Designing a minibinder against a bacterial pyrophosphokinase

This site on bacterial 2-amino-4-hydroxy-6-hydroxymethyldihydropteridine pyrophosphokinase poses a mixed chemical problem. Leucines and isoleucines lie beside negatively charged glutamates and a loop with exposed backbone groups. A binder has to cover the greasy surface while compensating the polar groups for any water it displaces.

Target sequence: MRIFIGIGSNLGDRRKNIERVIEEIKHLNIIKVKKVSNLYETEPVGGPPQDKFLNGVIEIETSISPKILLALLKTIEEEMGRKPSDVKWGPRQIDLDILLFGDLVIDDFDLKIPHPLMHKRRFVIEPLSEIAPEVMHPVLNKSISELFSPLKSNEKQ

Starting minibinder, 69 residues: SEEEEAFQKVIELARELKREGLVDAEVVERIESLYARLQRAVREGKSVEELRRLVREGRRLIREALRRR

A model of the two together, with the target as the first chain:
Amino acid sequence: MRIFIGIGSNLGDRRKNIERVIEEIKHLNIIKVKKVSNLYETEPVGGPPQDKFLNGVIEIETSISPKILLALLKTIEEEMGRKPSDVKWGPRQIDLDILLFGDLVIDDFDLKIPHPLMHKRRFVIEPLSEIAPEVMHPVLNKSISELFSPLKSNEKQ
Amino acid sequence: SEEEEAFQKVIELARELKREGLVDAEVVERIESLYARLQRAVREGKSVEELRRLVREGRRLIREALRRR
């Protein structure tokens, strides 16, 4: 089963933050990292002003359930994305999202798969199209490359 | 408190991992003991920083238990 995780950082040394999280994931005995995309810089759009994001996607293999995977990723977000000792419960340096979990469709209160906004986000679809252009979105019934096509024509590439 | 709620998620994850055979009962017991320490710290009015340190310790125990050897 092919599983894809979105990774983003917009605080501190963004590249080092992402690299550190990928290494932490690689060290888990229940997850195998199969592919890692390049990292793409994106402008924040809408909402309050923020620094630019650096985003990528990884492909993993695991036998754990989507709910256990989500909870595990949340522990990593909370521990790896926080600033040192004087940091409050503030913004995380790392965002981790489950994008696709095979062809599963889950619409639970605290877990939605496919990620409900992935098809609208170039910072997700572009790195995903780099490593898995042929993968099908199980709800929209389009390949990742097909989802990327309109985003290229509407945005900076 | 927010810290107690956060720790309850750590316990839930540990218990699910144990049910799947991915961590031992000792890991769950250590995390449950740590939660008892958190609850005592809350009752004793310990700083938010100390409460958060206990939550971080719980998360680290899970990741350590899952670390490749």

The binder meets the site mainly through helix 1, helix 3 and its C-terminal tail. All structures and binding effects here are computed, so however believable, they are not measurements. Each variant is built from and compared with the current lead, initially the starting design.

1. With L51->Q, R56->Q and R67->H, the modelled interaction gets stronger. On helix 3, binder Q56 replaces arginine's packing against target E79 with hydrogen bonds to the backbone of E78 and E79. In the tail, H67 only brushes target E24, H27 and N29, where arginine rested against H27. Position 51 makes no lasting contact either way, and binder R63 gains packing against target E24. The new hydrogen bonds may explain the gain, though no substitution is isolated. All three carry forward into the current lead.

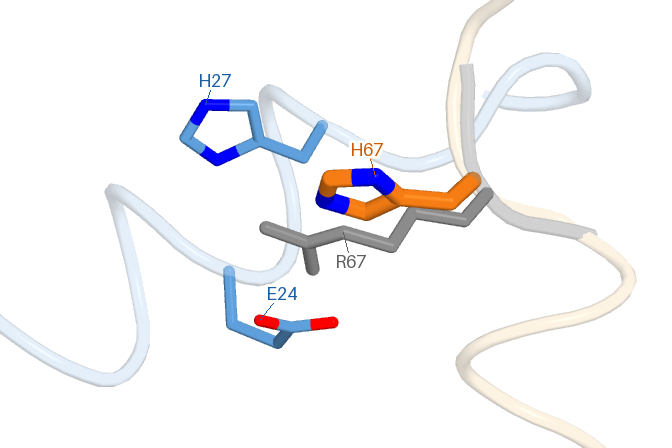
Binder R67->H near target E24 and H27, with the old side chain gray, the new one orange and target residues blue. Throughout, dashed lines are the polar contacts of just the one model drawn; a bond that most other predictions lack is treated as absent in the text.

2. R59->L, R63->W and A65->K come out far behind in the prediction, with no reliable bound arrangement. In the current lead, binder R59 lies against target T75, E78 and E79, R63 forms salt bridges with target E24 and E79, and A65 grazes target N29. Removing positive charge opposite these glutamates is a plausible cause, but the three helix 3 changes cannot be separated.

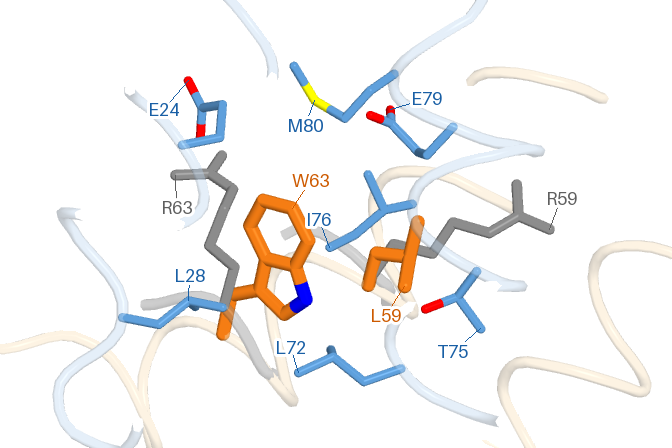
Binder R63->W and R59->L, with target residues including E24, T75, I76 and E79.

3. The variant with R60->L, L66->F and R68->E is predicted to bind much more weakly. Binder F66 keeps the backbone hydrogen bonds to target N29 and touches L28 as well as I30. Binder E68, however, loses arginine's hydrogen bonds to the target backbone at K26, L28 and I31, presumably because a carboxylate cannot donate to carbonyls. L60 gives up a faint contact with target E79, and binder Q56 loses its hydrogen bond to target E78. These polar losses may outweigh the added packing.

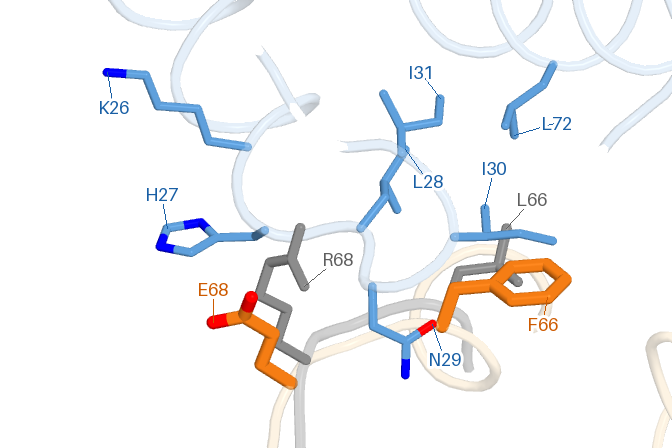
Binder L66->F and R68->E beside target K26 through I31 and L72.

4. E2->R and R59->G come out ahead in the prediction. Binder R2, on helix 1, just reaches target W89, where glutamate had no stable contact. G59 abandons arginine's packing against target T75, E78 and E79, keeping only a trace of contact with T75. Binder V55 and Q56 now settle against target E78, and L13 against target I68, although binder R63 and R68 lose some packing. Removing a long side chain may let the helices seat differently, but R2 could also contribute. Both substitutions join the current lead.

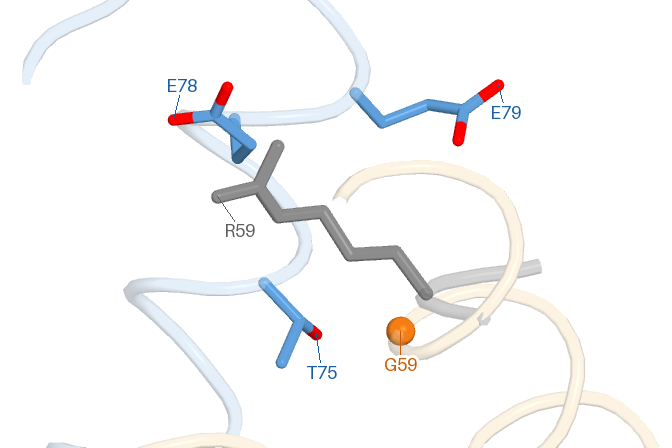
Binder R59->G opposite target T75, E78 and E79.

5. After L13->F and L66->K, the modelled interaction gets much weaker, and the binder cannot be placed with confidence. Binder L13, on helix 1, normally covers target I68, A71 and L72, while L66, at the end of helix 3, covers target I30 and L72. An aromatic ring may crowd this hydrophobic patch, and lysine's charge would be costly to bury there.

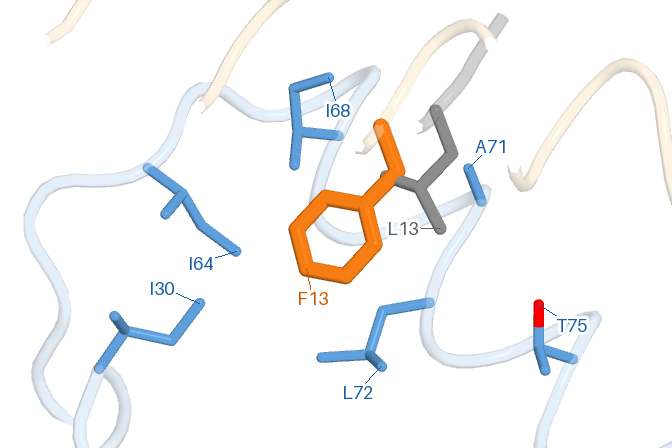
Binder L13->F, with target residues including I68, A71 and L72.

6. Combining R2->E, G59->K and H67->R gives much weaker predicted binding. Binder K59 gains packing with target T75 and a salt bridge to E78, and R67 adds a hydrogen bond to target H27, while E2 loses the light touch on target W89. Elsewhere, binder L13 leaves target L72, and V55's packing and Q56's hydrogen bond with target E78 disappear. A long side chain at 59 may disturb the seating by more than a salt bridge repays.

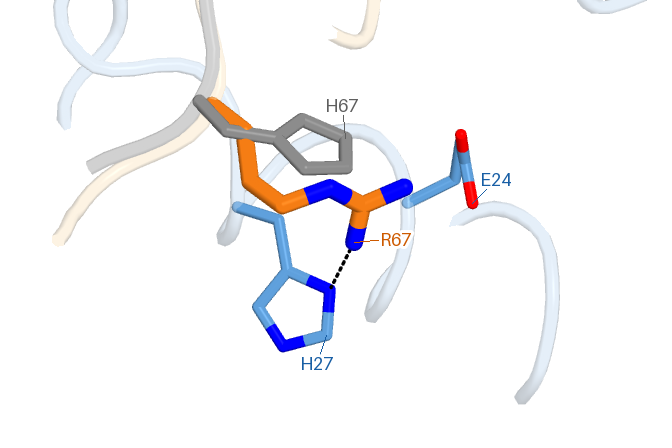
Binder H67->R near target E24 and H27.

7. L66->V with H67->F comes out behind in the prediction. Binder V66 preserves the backbone hydrogen bonds to target N29 and the contact with I30, but no longer reaches L72. F67 leans on target H27 as histidine does, and binder R68 shifts its packing from target L28 to H27. Valine may simply be too short, although the phenylalanine could share the blame.

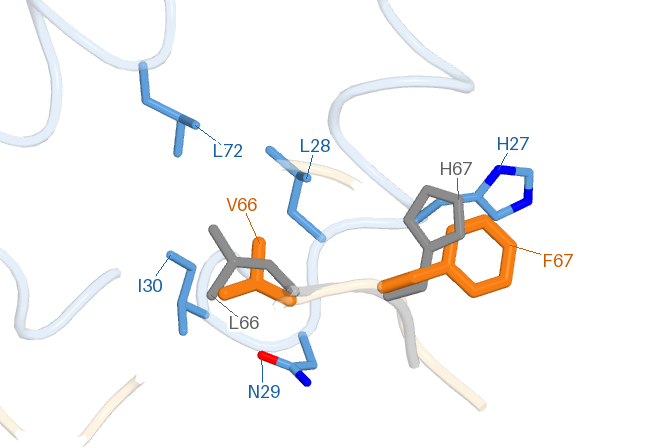
Binder L66->V and H67->F with target H27 through I30 and L72.

8. With E16->F and Q56->H, the design is predicted to bind far more weakly. On helix 1, binder F16 contacts target I68 as glutamate does. H56 retains the hydrogen bond to target E78's backbone and extends its packing to E79. The one loss is binder V55's contact with target E78, so the contacts do not readily explain so large a drop.

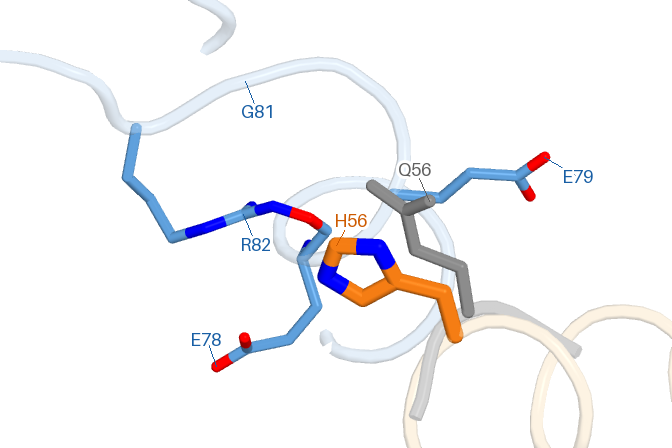
Binder Q56->H beside target E78, E79, G81 and R82.

9. L13->R, L17->I and E20->M make the modelled interaction much weaker, leaving no dependable pose. Of these helix 1 residues, L17 and E20 only skim target I68 in the current lead, whereas L13 sits on target I68, A71 and L72. Putting a charge on that nonpolar surface is the likeliest problem, though it is not tested alone.

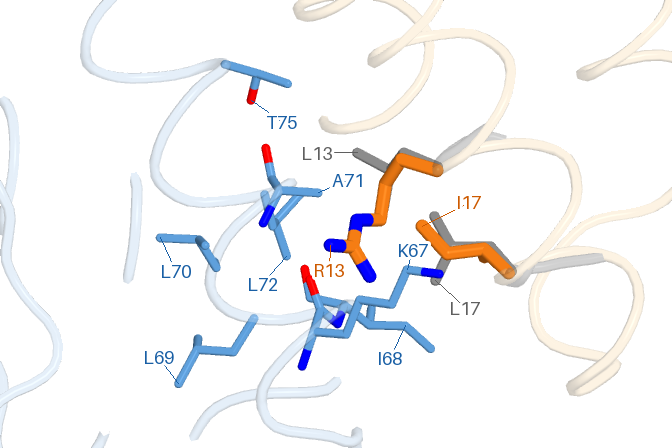
Binder L13->R and L17->I, laid onto the current lead's pose, near target K67 through L72 and T75.

10. The combination R2->F, L13->Y and L66->Y falls far behind in the prediction, and its placement is uncertain. Binder R2 has only a marginal contact with target W89 to lose, but the leucines together cover target I30, I68, A71 and L72. Tyrosine brings a wide, rigid ring and a hydroxyl needing a partner, either of which could suit this patch poorly.

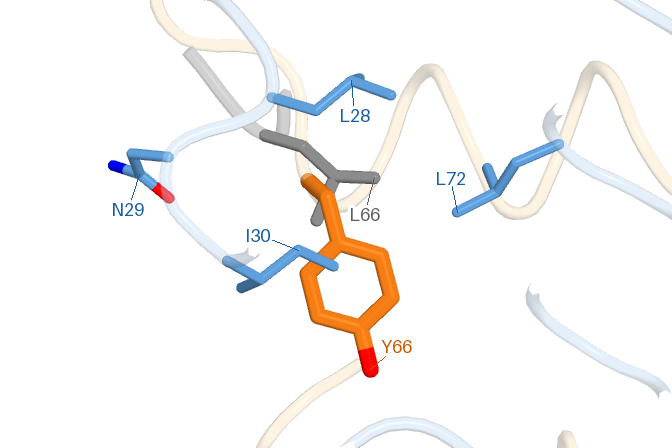
Binder L66->Y beside target L28, N29, I30 and L72.

11. For L13->I with L66->Y, predicted binding is much weaker, again without a trustworthy pose. Isoleucine keeps binder position 13 hydrophobic but branches closer to the backbone, which could alter its fit against target I68, A71 and L72. The tyrosine facing target I30 is shared with the previous variant, making it a suspect without clearing the isoleucine.

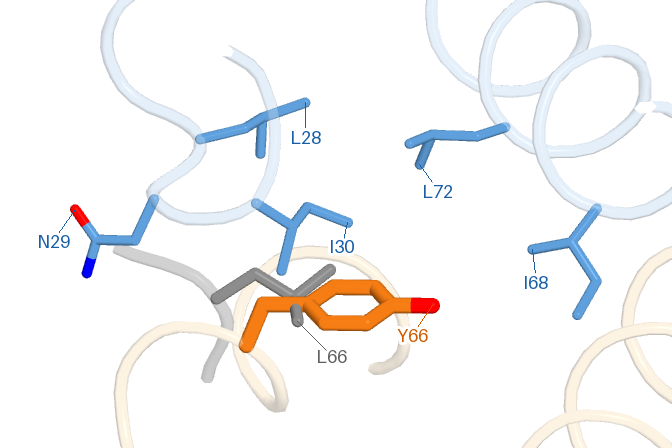
Binder L66->Y with target L28, N29, I30, I68 and L72.

12. E16->Y, R60->F and L66->A leave the modelled interaction far weaker. Binder Y16 still lies against target I68, but F60 trades a salt bridge with target E79 for a glancing contact. A66 keeps its backbone-to-backbone hydrogen bond with target N29 while losing the other bonding to N29 and the packing against I30 and L72. Binder R63 picks up contact with target L72, apparently too little to offset the missing charge pairing and hydrophobic cover.

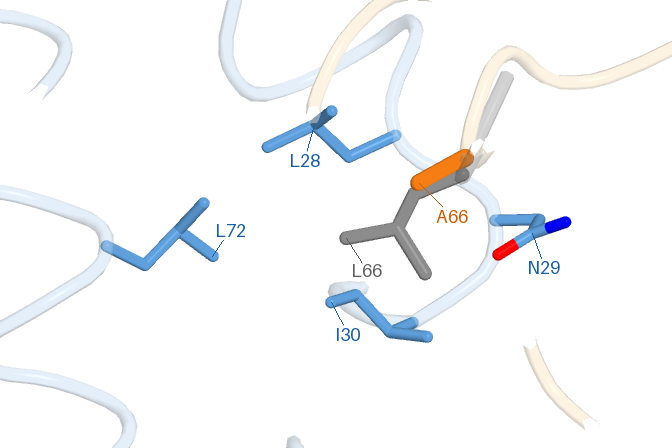
Binder L66->A facing target L28, N29, I30 and L72.

13. The variant carrying L13->V, E16->R and R63->L comes out far behind in the prediction. Binder V13 reaches only target A71, while R16 maintains contact with target I68. L63 packs against target T75, I76 and E79, but cannot reproduce arginine's salt bridges to E24 and E79 or its hydrogen bonds to T75. Both the hydrophobic and polar losses probably matter, despite a new hydrogen bond from binder H67 to target E24.

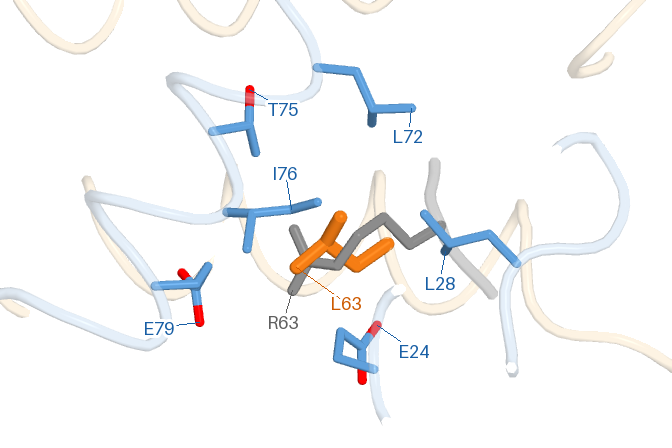
Binder R63->L among target E24, L28, L72, T75, I76 and E79.

14. With R2->K and L66->K, the design is predicted to bind much more weakly, and no convincing complex emerges. The change at binder position 2 conserves charge at a residue that hardly meets target W89. Suspicion therefore falls on K66, which would bring a charged amine to target I30 and L72 in place of leucine's hydrocarbon.

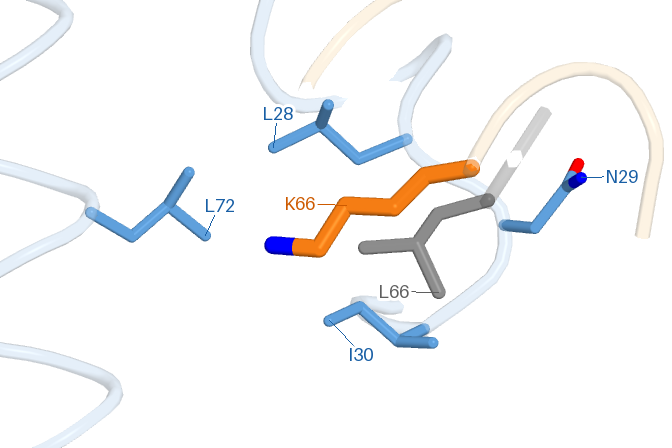
Binder L66->K next to target L28, N29, I30 and L72.

15. S1->N, L22->Y and R68->K leave the modelled interaction essentially unchanged. Binder position 1 stays off the target, and Y22, in a loop, extends leucine's contact with target I30 to I64. K68 loses the hydrogen bond to target I31's backbone but keeps those to K26 and H27, suggesting that another positive donor can do much of arginine's job. The substitutions are not carried forward.

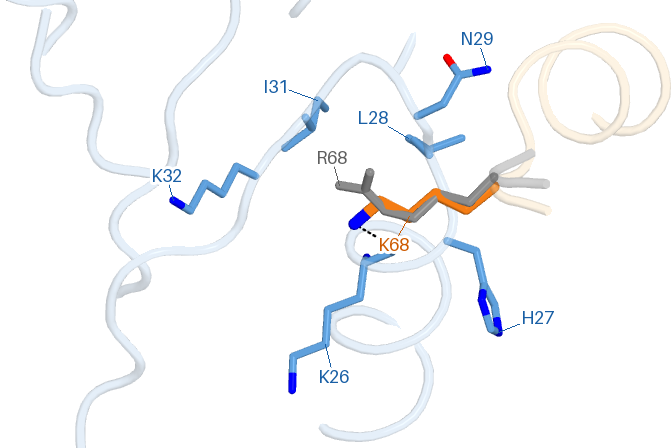
Binder R68->K alongside target K26 through N29, I31 and K32.

16. Pairing L22->K with R63->S makes the modelled interaction much weaker. Binder K22 keeps contact with target I30, adds I64 and hydrogen bonds to the target's own S63. The binder's new S63 manages a hydrogen bond to target E79, but the salt bridges, the bonds to target T75 and the packing against L28 and I76 are gone. Binder R60 also loses its salt bridge. Serine probably lacks the reach and charge this position needs.

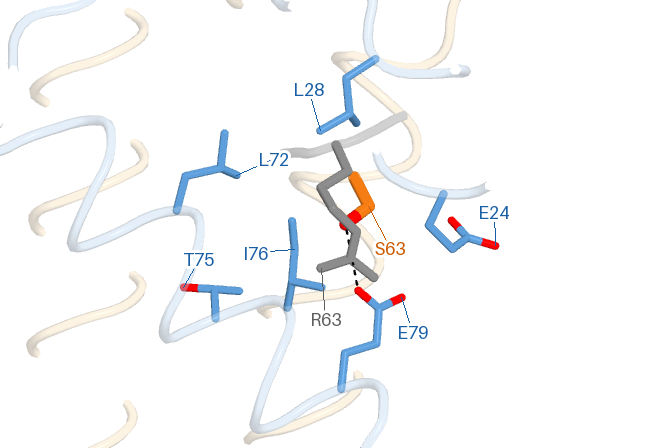
Binder R63->S, with target residues including E24, T75, I76 and E79.

17. L22->I, R63->L and R68->E come out behind in the prediction. Binder I22 still touches target I30. L63 again offers packing without salt bridges, E68 loses the hydrogen bonds to the backbone of target K26 and I31, and binder H67 gains one to target E24. The lost arginine contacts plausibly explain the direction, but not why the drop is milder than in variants 3 and 13.

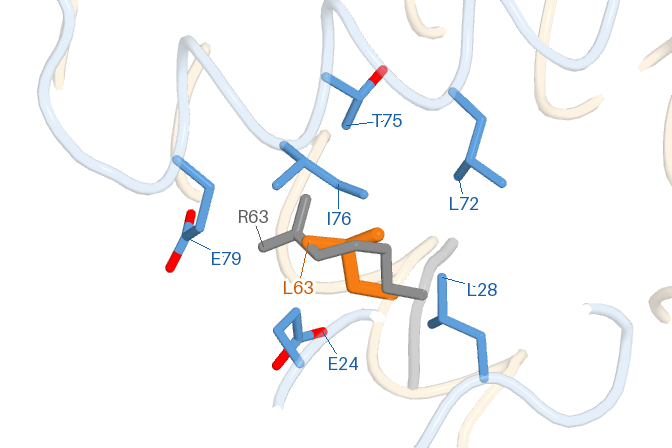
Binder R63->L opposite target E24, L28, L72, T75, I76 and E79.

18. Q56->R with R68->K comes out about level in the prediction. Binder R56 gives up the hydrogen bond to target E78's backbone but lies along E78 and E79, where its positive charge may compensate. K68 again holds the backbone of target K26 and H27 while releasing I31. The current lead stays as it is.

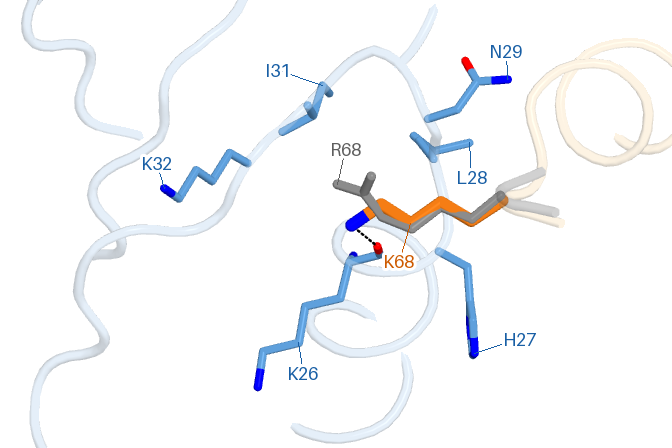
Binder R68->K near target K26 through N29, I31 and K32.

19. With V55->I, R60->M and R63->D, predicted binding is far weaker and the bound geometry is unresolved. In the current lead, binder V55 rests on target E78, R60 pairs with target E79, and R63 with target E24 and E79. Removing one positive charge and reversing another likely turns attraction into repulsion, while the isoleucine's effect is unknown.

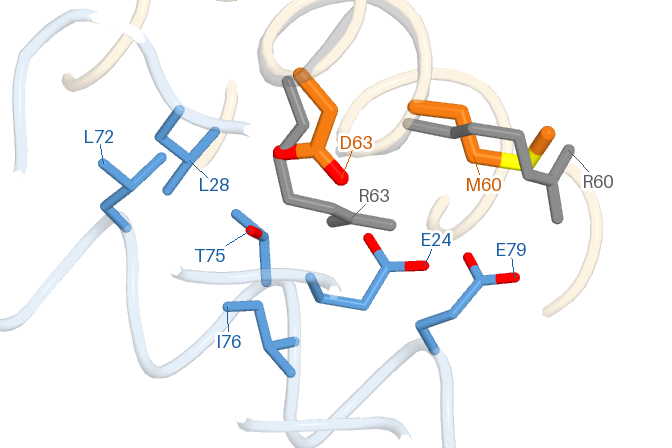
Binder R63->D and R60->M, laid onto the current lead's pose, with target residues including E24, T75 and E79.

The best design overall is variant 4, which carries E2->R, L51->Q, R56->Q, R59->G and R67->H. It comes out far ahead of the starting design in the prediction, with a confidently modelled interface.

Final sequence: SREEEAFQKVIELARELKREGLVDAEVVERIESLYARLQRAVREGKSVEEQRRLVQEGGRLIREALHRR

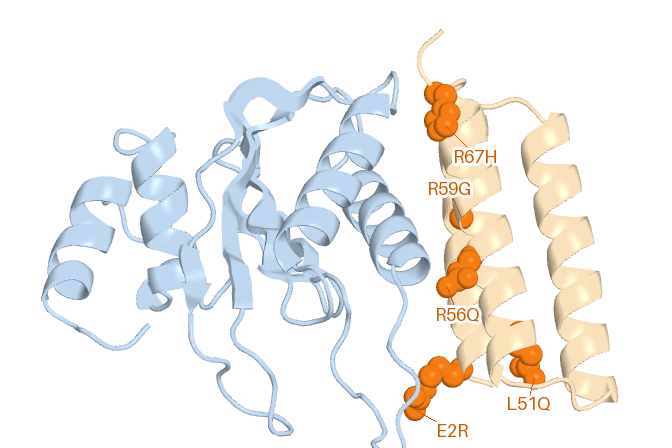
The final complex, with the target pale blue, the binder pale orange and side chains that differ from the start shown as orange spheres.

The predictions favor a binder with leucines at 13 and 66 covering target I30, I68, A71 and L72. They also favor arginine at 63, bridging target E24 and E79 and hydrogen bonding to T75, supported by R60 opposite target E79. At binder position 68, arginine or lysine suits the target backbone around K26. Because every variant changes several residues, these preferences are inferred from recurring patterns.

Around that core, the predictions favor glycine at binder position 59, seen together with R2, and V55 plus glutamine or arginine at 56 against target E78. Leucine or tyrosine at binder position 22 appears acceptable beside target I30. They argue against charged, aromatic or shorter-reaching replacements for L13 and L66, against neutral or acidic residues in place of R60 and R63, and against glutamate at 68.